# A minibinder against a nuclear transport factor 2 family protein

The target is a nuclear transport factor 2 family protein from Actinomycetes, possibly a single domain of it. The site consists mostly of helices and loops, with both nonpolar and charged side chains.

Target sequence: MTELETFYYTLTTAAQQQDLKTVSTLIDPQFVIHYDSSLPFGGTYNGLTGFLDVVAQLSSTLLDLSTTQLNYMEDANGEQYTLIIALTAKVGGRRVTTHVSELWTVRAGKAVEARIWYWGASGMFDQQADYAESRTGPARALDSQAMEPATTAAR

Starting minibinder, 93 residues: SEEEKSLFRVVLALTALVRYMSMVDAGEPEANIGRAYGVVKSLVRRLSEAEFKALLREYAKVRYPGDPELQERAEAFWSSLSKEEFLEFLRRQ

Predicted starting complex, target first:
């Protein structure tokens, strides 16, 4: 395996095994990951905190996640790799299948950038309204003061 | 190891909780806040009771940095709630 393919395997294995220590050593402090804006979790996430944030969103959105790598390609300089995955998950109680394209940039053994595209994301998440839970029910801030008594008491 | 996986679950839940409260404080759109709440709810429900207590202890430190007395009081109050009661408290924020 090339050094870059070894990086890919190491990061993927660490993430699958929930090895936070290893993941944290592989993410550059200036890391940026982009998810296409059509996704409910679309946008840009920064650093290790941003990486963990999007993992938290994926973990809650894509239940029973199963992935299969369909290809892997790297550039001639060993700095960027791309892959296509087949993805099956439960979303809003429905089983869905899609493909995901990923492009990763690695420098000095750390991920510095990633771009993630879901194929047909709009069809996958059109029925996601019922997992985006509203908090507008009968509760207003039910005395947020009462739930944080020390701060409330001081005021 | 199982200990590392437990830590990961707590860290993910903490990350989601901090983000949710930050969005509430910033007055983000209700649909976005609602989605962030759903993430917190999902991750907290997966925690063991011990992991939930660990989450509350860490959240108190983030919520009231530099104030150990307030951290202890906040943690004690939240720990008196069940997970579902805590989630309901968060929903109303």
């Amino acid at each position: 395996m090339t050094e870059l393919e070894t990086f890919y395997y190491t990061l993927t294995t660490a993430a699958q095994q929930q090895d936070l220590k290893t993941v944290s050593t592989l993410i550059d402090p200036q890391f940026v990951i982009h998810y296409d804006s059509s996704l409910p979790f679309g946008g840009t996430y920064n650093g290790l905190t941003g990486f963990l944030d999007v993992v938290a969103q994926l973990s809650s959105t894509l239940l029973d996640l199963s992935t299969t790598q369909l290809n892997y390609m790297e550039d001639a300089n060993g700095e960027q790799y791309t892959l296509i995955i087949a993805l099956t998950a439960k979303v809003g109680g429905r089983r869905v299948t899609t493909h995901v394209s990923e492009l990763w940039t690695v420098r000095a053994g750390k991920a510095v950038e990633a771009r993630i595209w879901y194929w047909g994301a709009s069809g996958m998440f059109d029925q996601q309204a019922d997992y985006a839970e509203s908090r507008t029910g009968p509760a207003r801030a039910l005395d947020s003061q009462a739930m944080e008594p020390a701060t409330t008491a001081a005021r | 190891s199982e200990e590392e996986k437990s830590l990961f679950r707590v860290v993910l839940a903490l990350t989601a909780l901090v983000r949710y409260m930050s969005m509430v404080d910033a007055g983000e759109p209700e649909a976005n806040i609602g989605r962030a709440y759903g993430v917190v709810k999902s991750l907290v429900r997966r925690l063991s009771e011990a992991e939930f207590k660990a989450l509350l202890r860490e959240y108190a430190k983030v919520r009231y940095p530099g104030d150990p007395e307030l951290q202890e009081r906040a943690e004690a109050f939240w720990s008196s709630l069940s997970k579902e009661e805590f989630l309901e408290f968060l929903r109303r924020q």

Nothing here is measured experimentally: structures and binding effects are all computed. Each round edits the working design, meaning the best binder so far, and is compared with it.

## Binder helix 1, with helices 2 and 5

Round 1. Would tryptophan in place of Phe8 tighten or loosen the grip on the target?

Prediction: Tighten it greatly. On binder helix 1, phenylalanine touches target Gln18 and Leu20. Tryptophan keeps both and adds Asp19, Leu52 and Val55, so its larger ring probably covers this largely nonpolar patch more fully. Binder Leu7 also meets target Leu20, while binder Arg19 stops packing against target Asp53. Trp8 joins the working design.

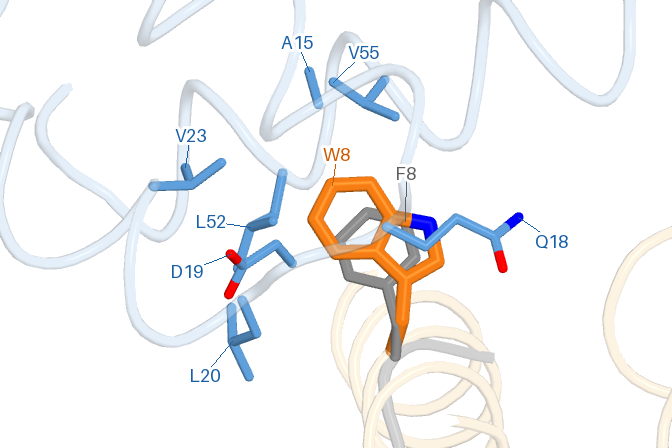
Tryptophan (orange) in place of Phe8 (gray), with target residues in blue, including Gln18, Leu20, Leu52 and Val55. Dashes in these pictures mark polar contacts in a single prediction; the text goes by what most predictions agree on, which may be fewer bonds.

Round 2. Would glutamate in place of Leu12 hurt how this binder sticks?

Prediction: Yes, it is expected to hurt badly. Leucine rests against target Leu52, Val55 and Ala56, whereas the variant cannot be placed reliably. Burying a charge among nonpolar side chains is probably costly. Leu12 stays.

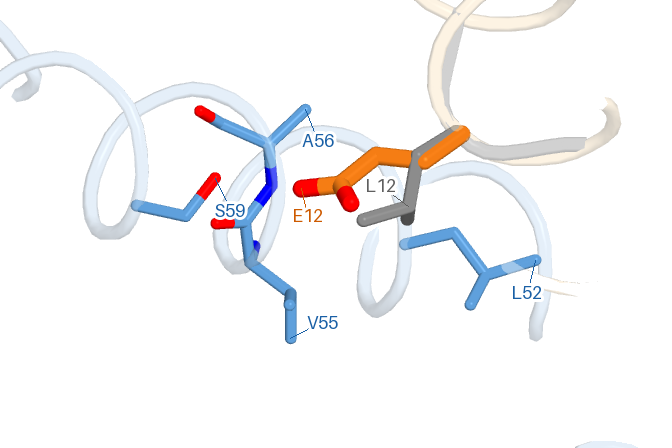
Glutamate in place of Leu12, overlaid on the earlier pose, with target Leu52, Val55 and Ala56.

Round 3. Should asparagine in place of Glu85 be considered a gain-of-binding edit?

Prediction: No, modelled binding is about the same. Neither side chain at this helix 5 position touches the target consistently, which may be why removing the charge matters little. The edit is dropped.

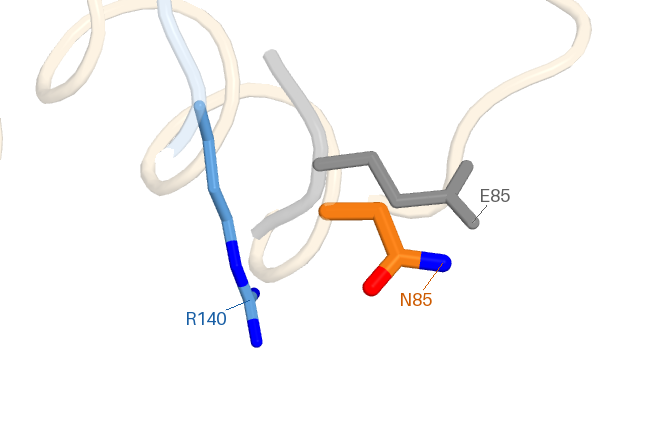
Asparagine in place of Glu85, with target Arg140.

Round 4. Would lysine in place of both Arg35 and Glu85 be a step backward?

Prediction: Yes, predicted binding worsens. On helix 2, Arg35 lies against target Tyr131 and Ala132, and lysine keeps only Tyr131. Position 85 has no lasting contact either way. The lost contact or the charge reversal could be responsible, and neither edit is kept.

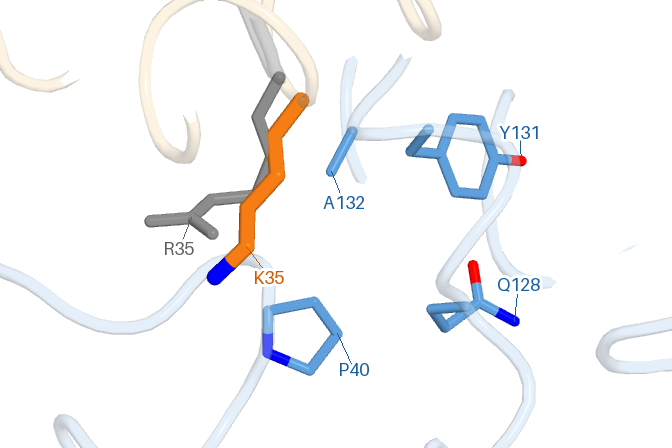
Lysine in place of Arg35, with target Tyr131 and Ala132.

Round 5. Would tyrosine in place of Leu12 strengthen or weaken the hold?

Prediction: Weaken it sharply. Leucine's fit against target Leu52, Val55 and Ala56 gives way to an uncertain binding arrangement. The ring may be too bulky for that space, so Leu12 remains.

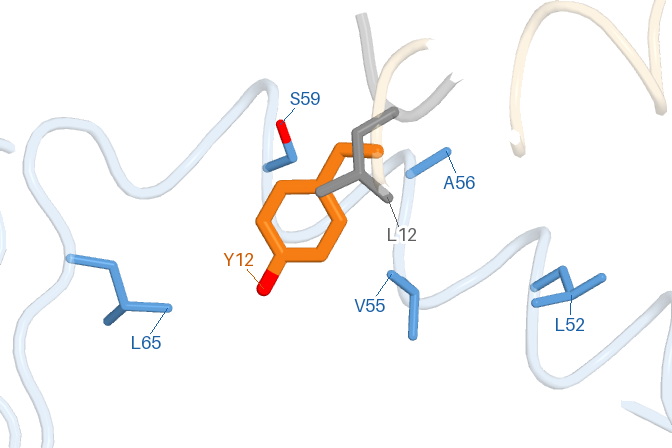
Tyrosine in place of Leu12, with target Leu52, Val55, Ala56 and Leu65.

Round 6. Would phenylalanine in place of Leu12 harm binding?

Prediction: Yes, the computed loss is large. No dependable pose emerges to replace leucine's contacts with target Leu52, Val55 and Ala56. Phenylalanine lacks tyrosine's hydroxyl, which suggests that shape matters here as well as polarity. The edit is rejected.

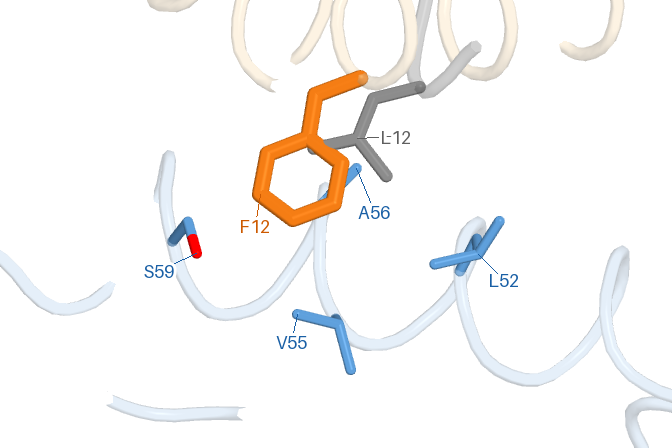
Phenylalanine in place of Leu12, with target Leu52, Val55 and Ala56.

## The target's C-terminal stretch and the helix 1 face

Round 7. Do arginine in place of Lys41 and tyrosine in place of Phe77 make a gain-of-binding variant?

Prediction: No, the expected effect is neutral. Arginine preserves lysine's salt bridge to target Glu133, though not its packing. On helix 4, Phe77 touches target Met147, while tyrosine only grazes Glu148 and Pro149. Neither edit is carried forward.

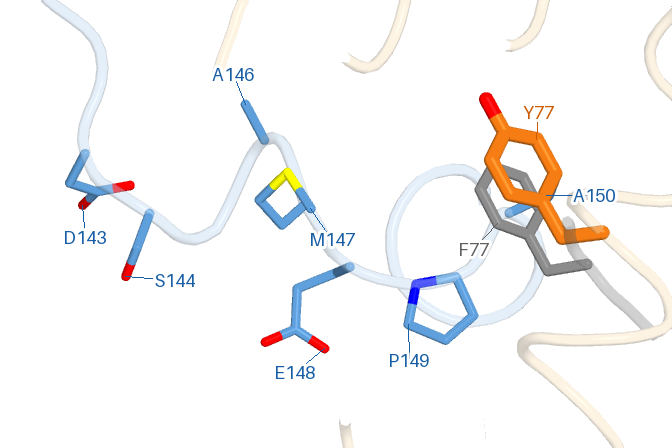
Tyrosine in place of Phe77, with target Met147, Glu148 and Pro149.

Round 8. Would serine in place of Leu81 set this binder back?

Prediction: No, it is more like standing still. This binder loop position makes no sustained target contact with either side chain, so there is probably little to lose. Leu81 stays.

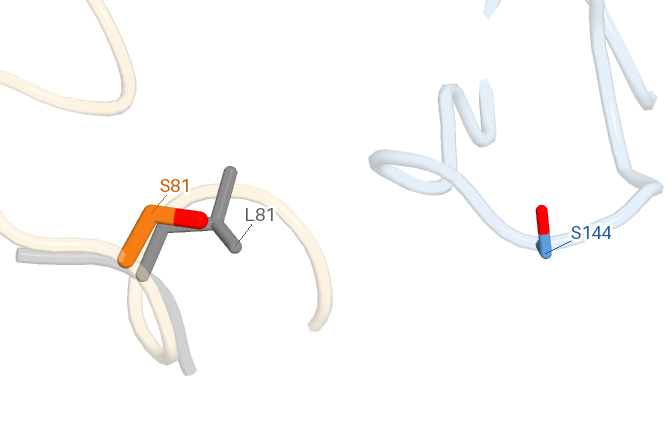
Serine in place of Leu81, with target Ser144.

Round 9. Would valine in place of Thr15 and tyrosine in place of Phe89 tighten or loosen the grip?

Prediction: Tighten it. Valine swaps threonine's hydroxyl for a methyl group, keeping target Leu52 and Asp53 and adding Thr49. On helix 5, Phe89 only brushes target Ser144 and Met147, whereas tyrosine lies against Glu148 and hydrogen bonds to it. Either edit could explain the gain, and both enter the working design.

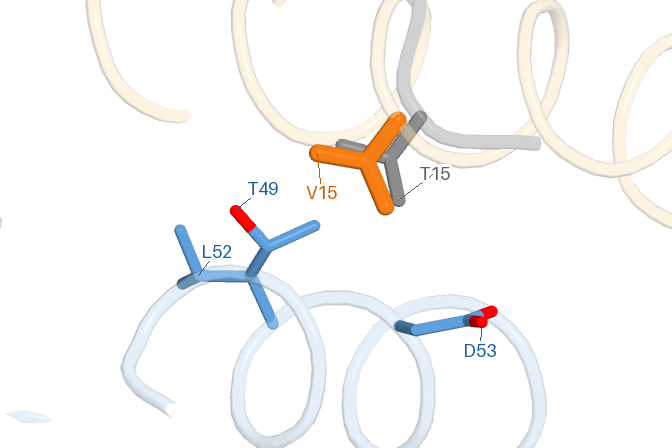
Valine in place of Thr15, with target Thr49, Leu52 and Asp53.

Round 10. Would arginine in place of Tyr89 hurt how the binder sticks?

Prediction: No, likely no real effect. Arginine gives up target Glu148 but touches Arg140 and Leu142 and hydrogen bonds to the Ala141 backbone. The pose shifts, bringing binder Tyr64, Phe86 and Gln93 against the target while binder Phe77 and Arg91 lose contacts. These changes may cancel out, and Tyr89 stays.

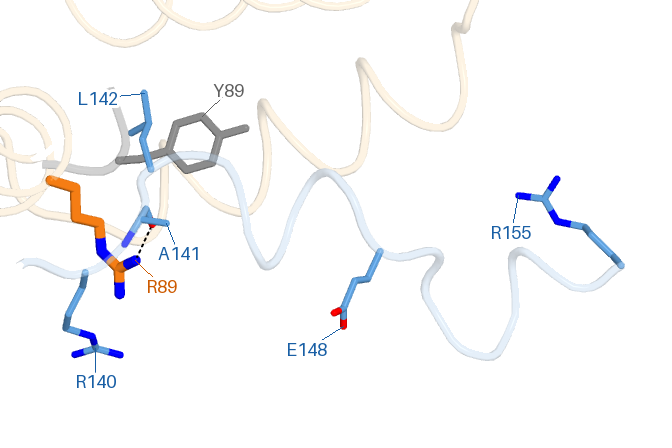
Arginine in place of Tyr89, with target Arg140, Ala141, Leu142 and Glu148.

Round 11. Should arginine in place of both Gly38 and Lys41 count as a gain in binding?

Prediction: No, computed binding hardly changes. Arg38 forms a salt bridge to target Asp130 where glycine has no regular partner, and Arg41 retains the bridge to target Glu133. The new charge pair may barely repay the cost of shedding water. Both edits are set aside.

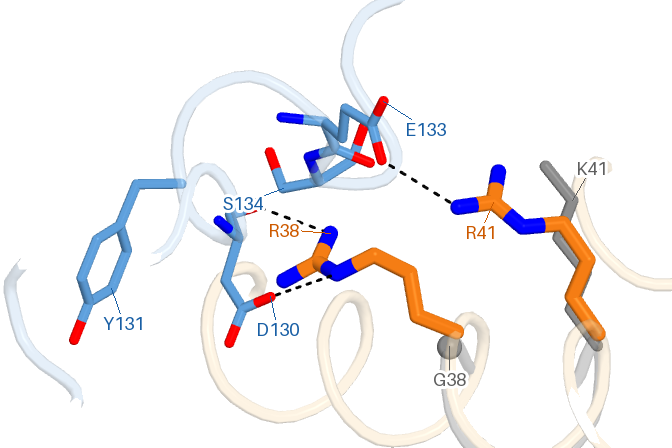
Arginine in place of Gly38 and Lys41, with target Asp130 and Glu133.

Round 12. Would glycine in place of Leu12 be a step backward?

Prediction: Yes, modelled binding is far worse. Without a side chain to meet target Leu52, Val55 and Ala56, the binder has no trustworthy placement. Glycine may also destabilize the helix. Since charged and aromatic replacements fare badly too, this spot seems to need a medium-sized aliphatic side chain. Leu12 is retained.

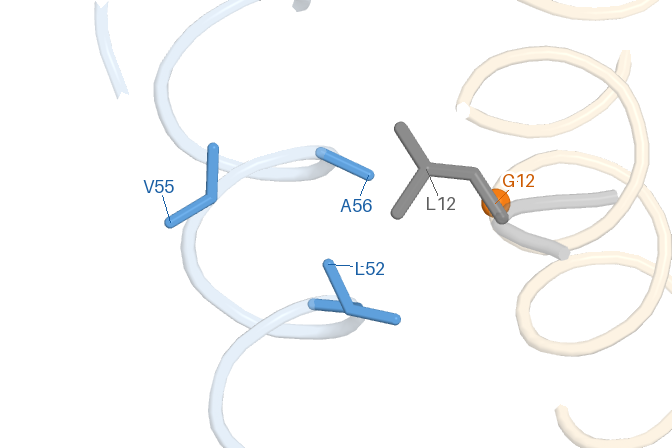
Glycine in place of Leu12, with target Leu52, Val55 and Ala56.

## Binder helices 2 and 4 and their surroundings

Round 13. Would phenylalanine in place of Tyr64 and glutamate in place of Arg73 firm up or loosen the hold?

Prediction: Neither, likely. Loop position 64 has no persistent contact before or after, and position 73 trades a glancing touch on target Ala154 for similarly faint ones on Pro149 and Thr151. The backbone of binder Gln93 gains a hydrogen bond to target Arg135, without evident benefit. The working design is unchanged.

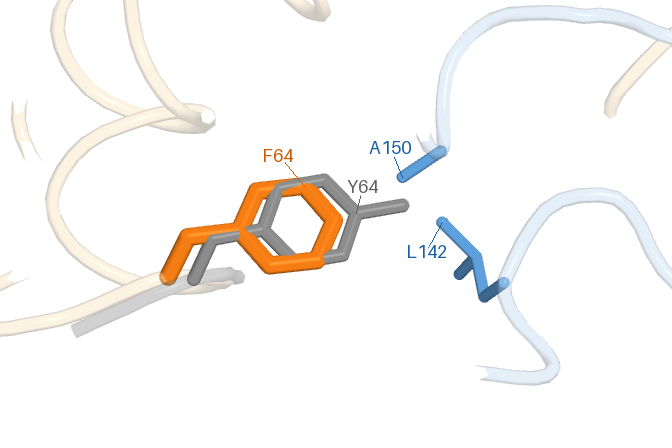
Phenylalanine in place of Tyr64, the old binder overlaid on the new pose, with target Leu142 and Ala150.

Round 14. Would tryptophan in place of Arg35 and threonine in place of Ser42 hurt binding?

Prediction: No, they are predicted to help. In the working design, Arg35 touches only target Pro40. Tryptophan also reaches Phe41, Thr61, Phe125 and Gln128 and hydrogen bonds to Gln57, plausibly because a broad ring with an NH group suits this mixed aromatic and polar patch. Thr42 settles against target Ser60, which serine only skims.

The pose also shifts: binder Tyr37, Leu43 and Arg91 gain contacts, and binder Ile33 leaves target Arg135. Neither edit is tested alone, so the credit cannot be divided. Both are kept.

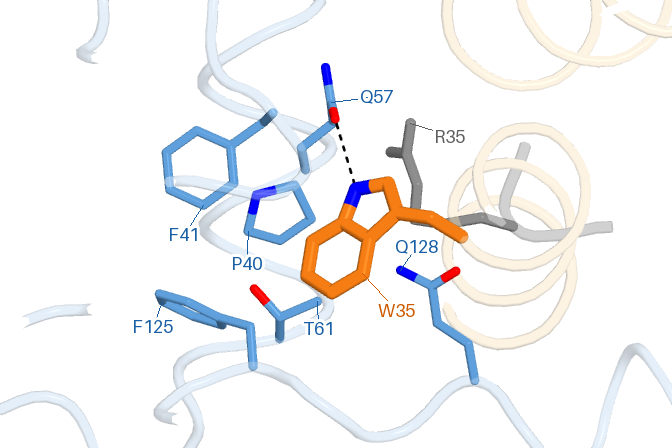
Tryptophan in place of Arg35, with target Pro40, Phe41, Gln57, Thr61, Phe125 and Gln128.

Round 15. Do serine in place of Arg19 and tryptophan in place of Leu70 make a gain-of-binding variant?

Prediction: No, it is expected to lose a great deal of binding. Arg19's salt bridge to target Asp53 becomes a hydrogen bond from uncharged serine. Leu70 rests on target Ala150, but tryptophan finds no stable partner. Binder Arg92 also loses its hydrogen bond to the backbone of target Gly137. Either edit may be at fault, and both are dropped.

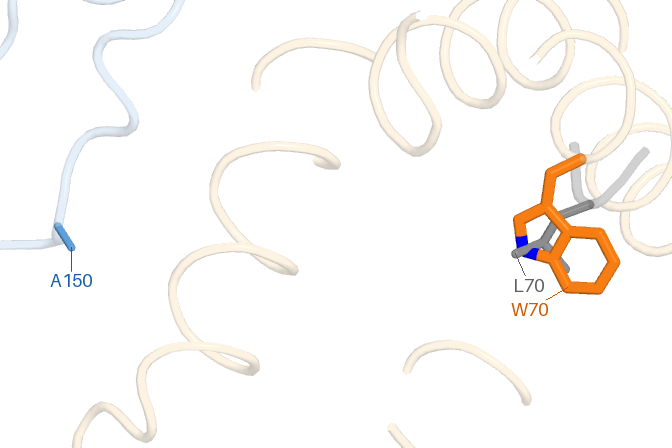
Tryptophan in place of Leu70, with target Ala150.

Round 16. Would leucine in place of Tyr37 and arginine in place of Gln93 be a step backward?

Prediction: No, the binder roughly holds its ground. Position 37 switches from target Tyr131 to Arg135, and position 93 exchanges a light touch on target Arg135 for a salt bridge to Glu148. Binder Tyr20, Ile33 and Glu88 gain contacts while Val39 and Arg92 lose some, perhaps evening the balance. Neither edit is adopted.

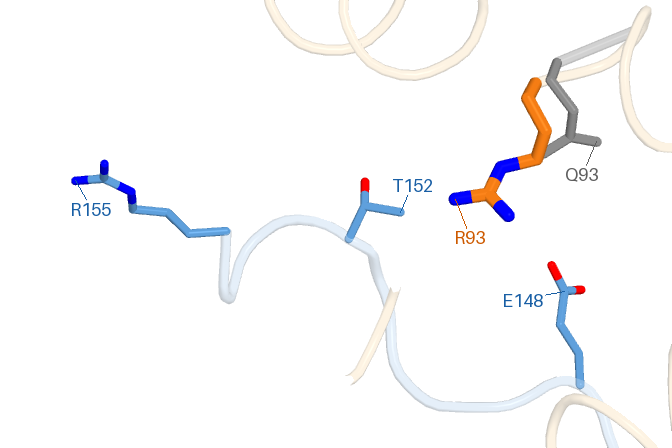
Arginine in place of Gln93, with target Glu148, Thr152 and Arg155.

## The whole interface

The best design is the one from round 14, carrying Trp8, Val15, Trp35, Thr42 and Tyr89. It is predicted to bind far better than the start, with a confidently modelled interface.

Final sequence: SEEEKSLWRVVLALVALVRYMSMVDAGEPEANIGWAYGVVKTLVRRLSEAEFKALLREYAKVRYPGDPELQERAEAFWSSLSKEEFLEYLRRQ

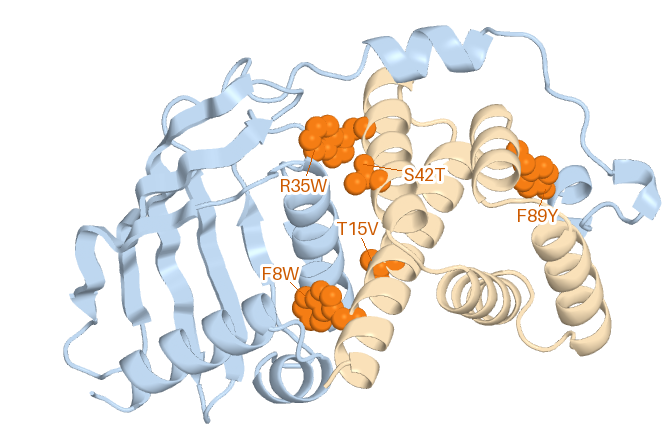
The final complex, with the target pale blue, the binder pale orange and side chains that differ from the start as orange spheres.

The predictions favor a closely fitted nonpolar face on binder helix 1: a large aromatic at position 8, against target Leu20, Leu52 and Val55, and leucine at 12, against target Leu52, Val55 and Ala56. On helix 2 they favor tryptophan at 35, beside target Phe41 and Phe125, together with threonine at 42. Valine at 15 and tyrosine at 89 are likewise supported as a pair, although 89 also tolerates arginine.

They argue against glutamate, phenylalanine, tyrosine or glycine at binder position 12, and, on joint evidence only, for preserving Arg19 opposite target Asp53 and Leu70 beside target Ala150. Variants that add salt bridges to the target's C-terminal stretch, or alter only positions with little contact, bring no clear predicted gain.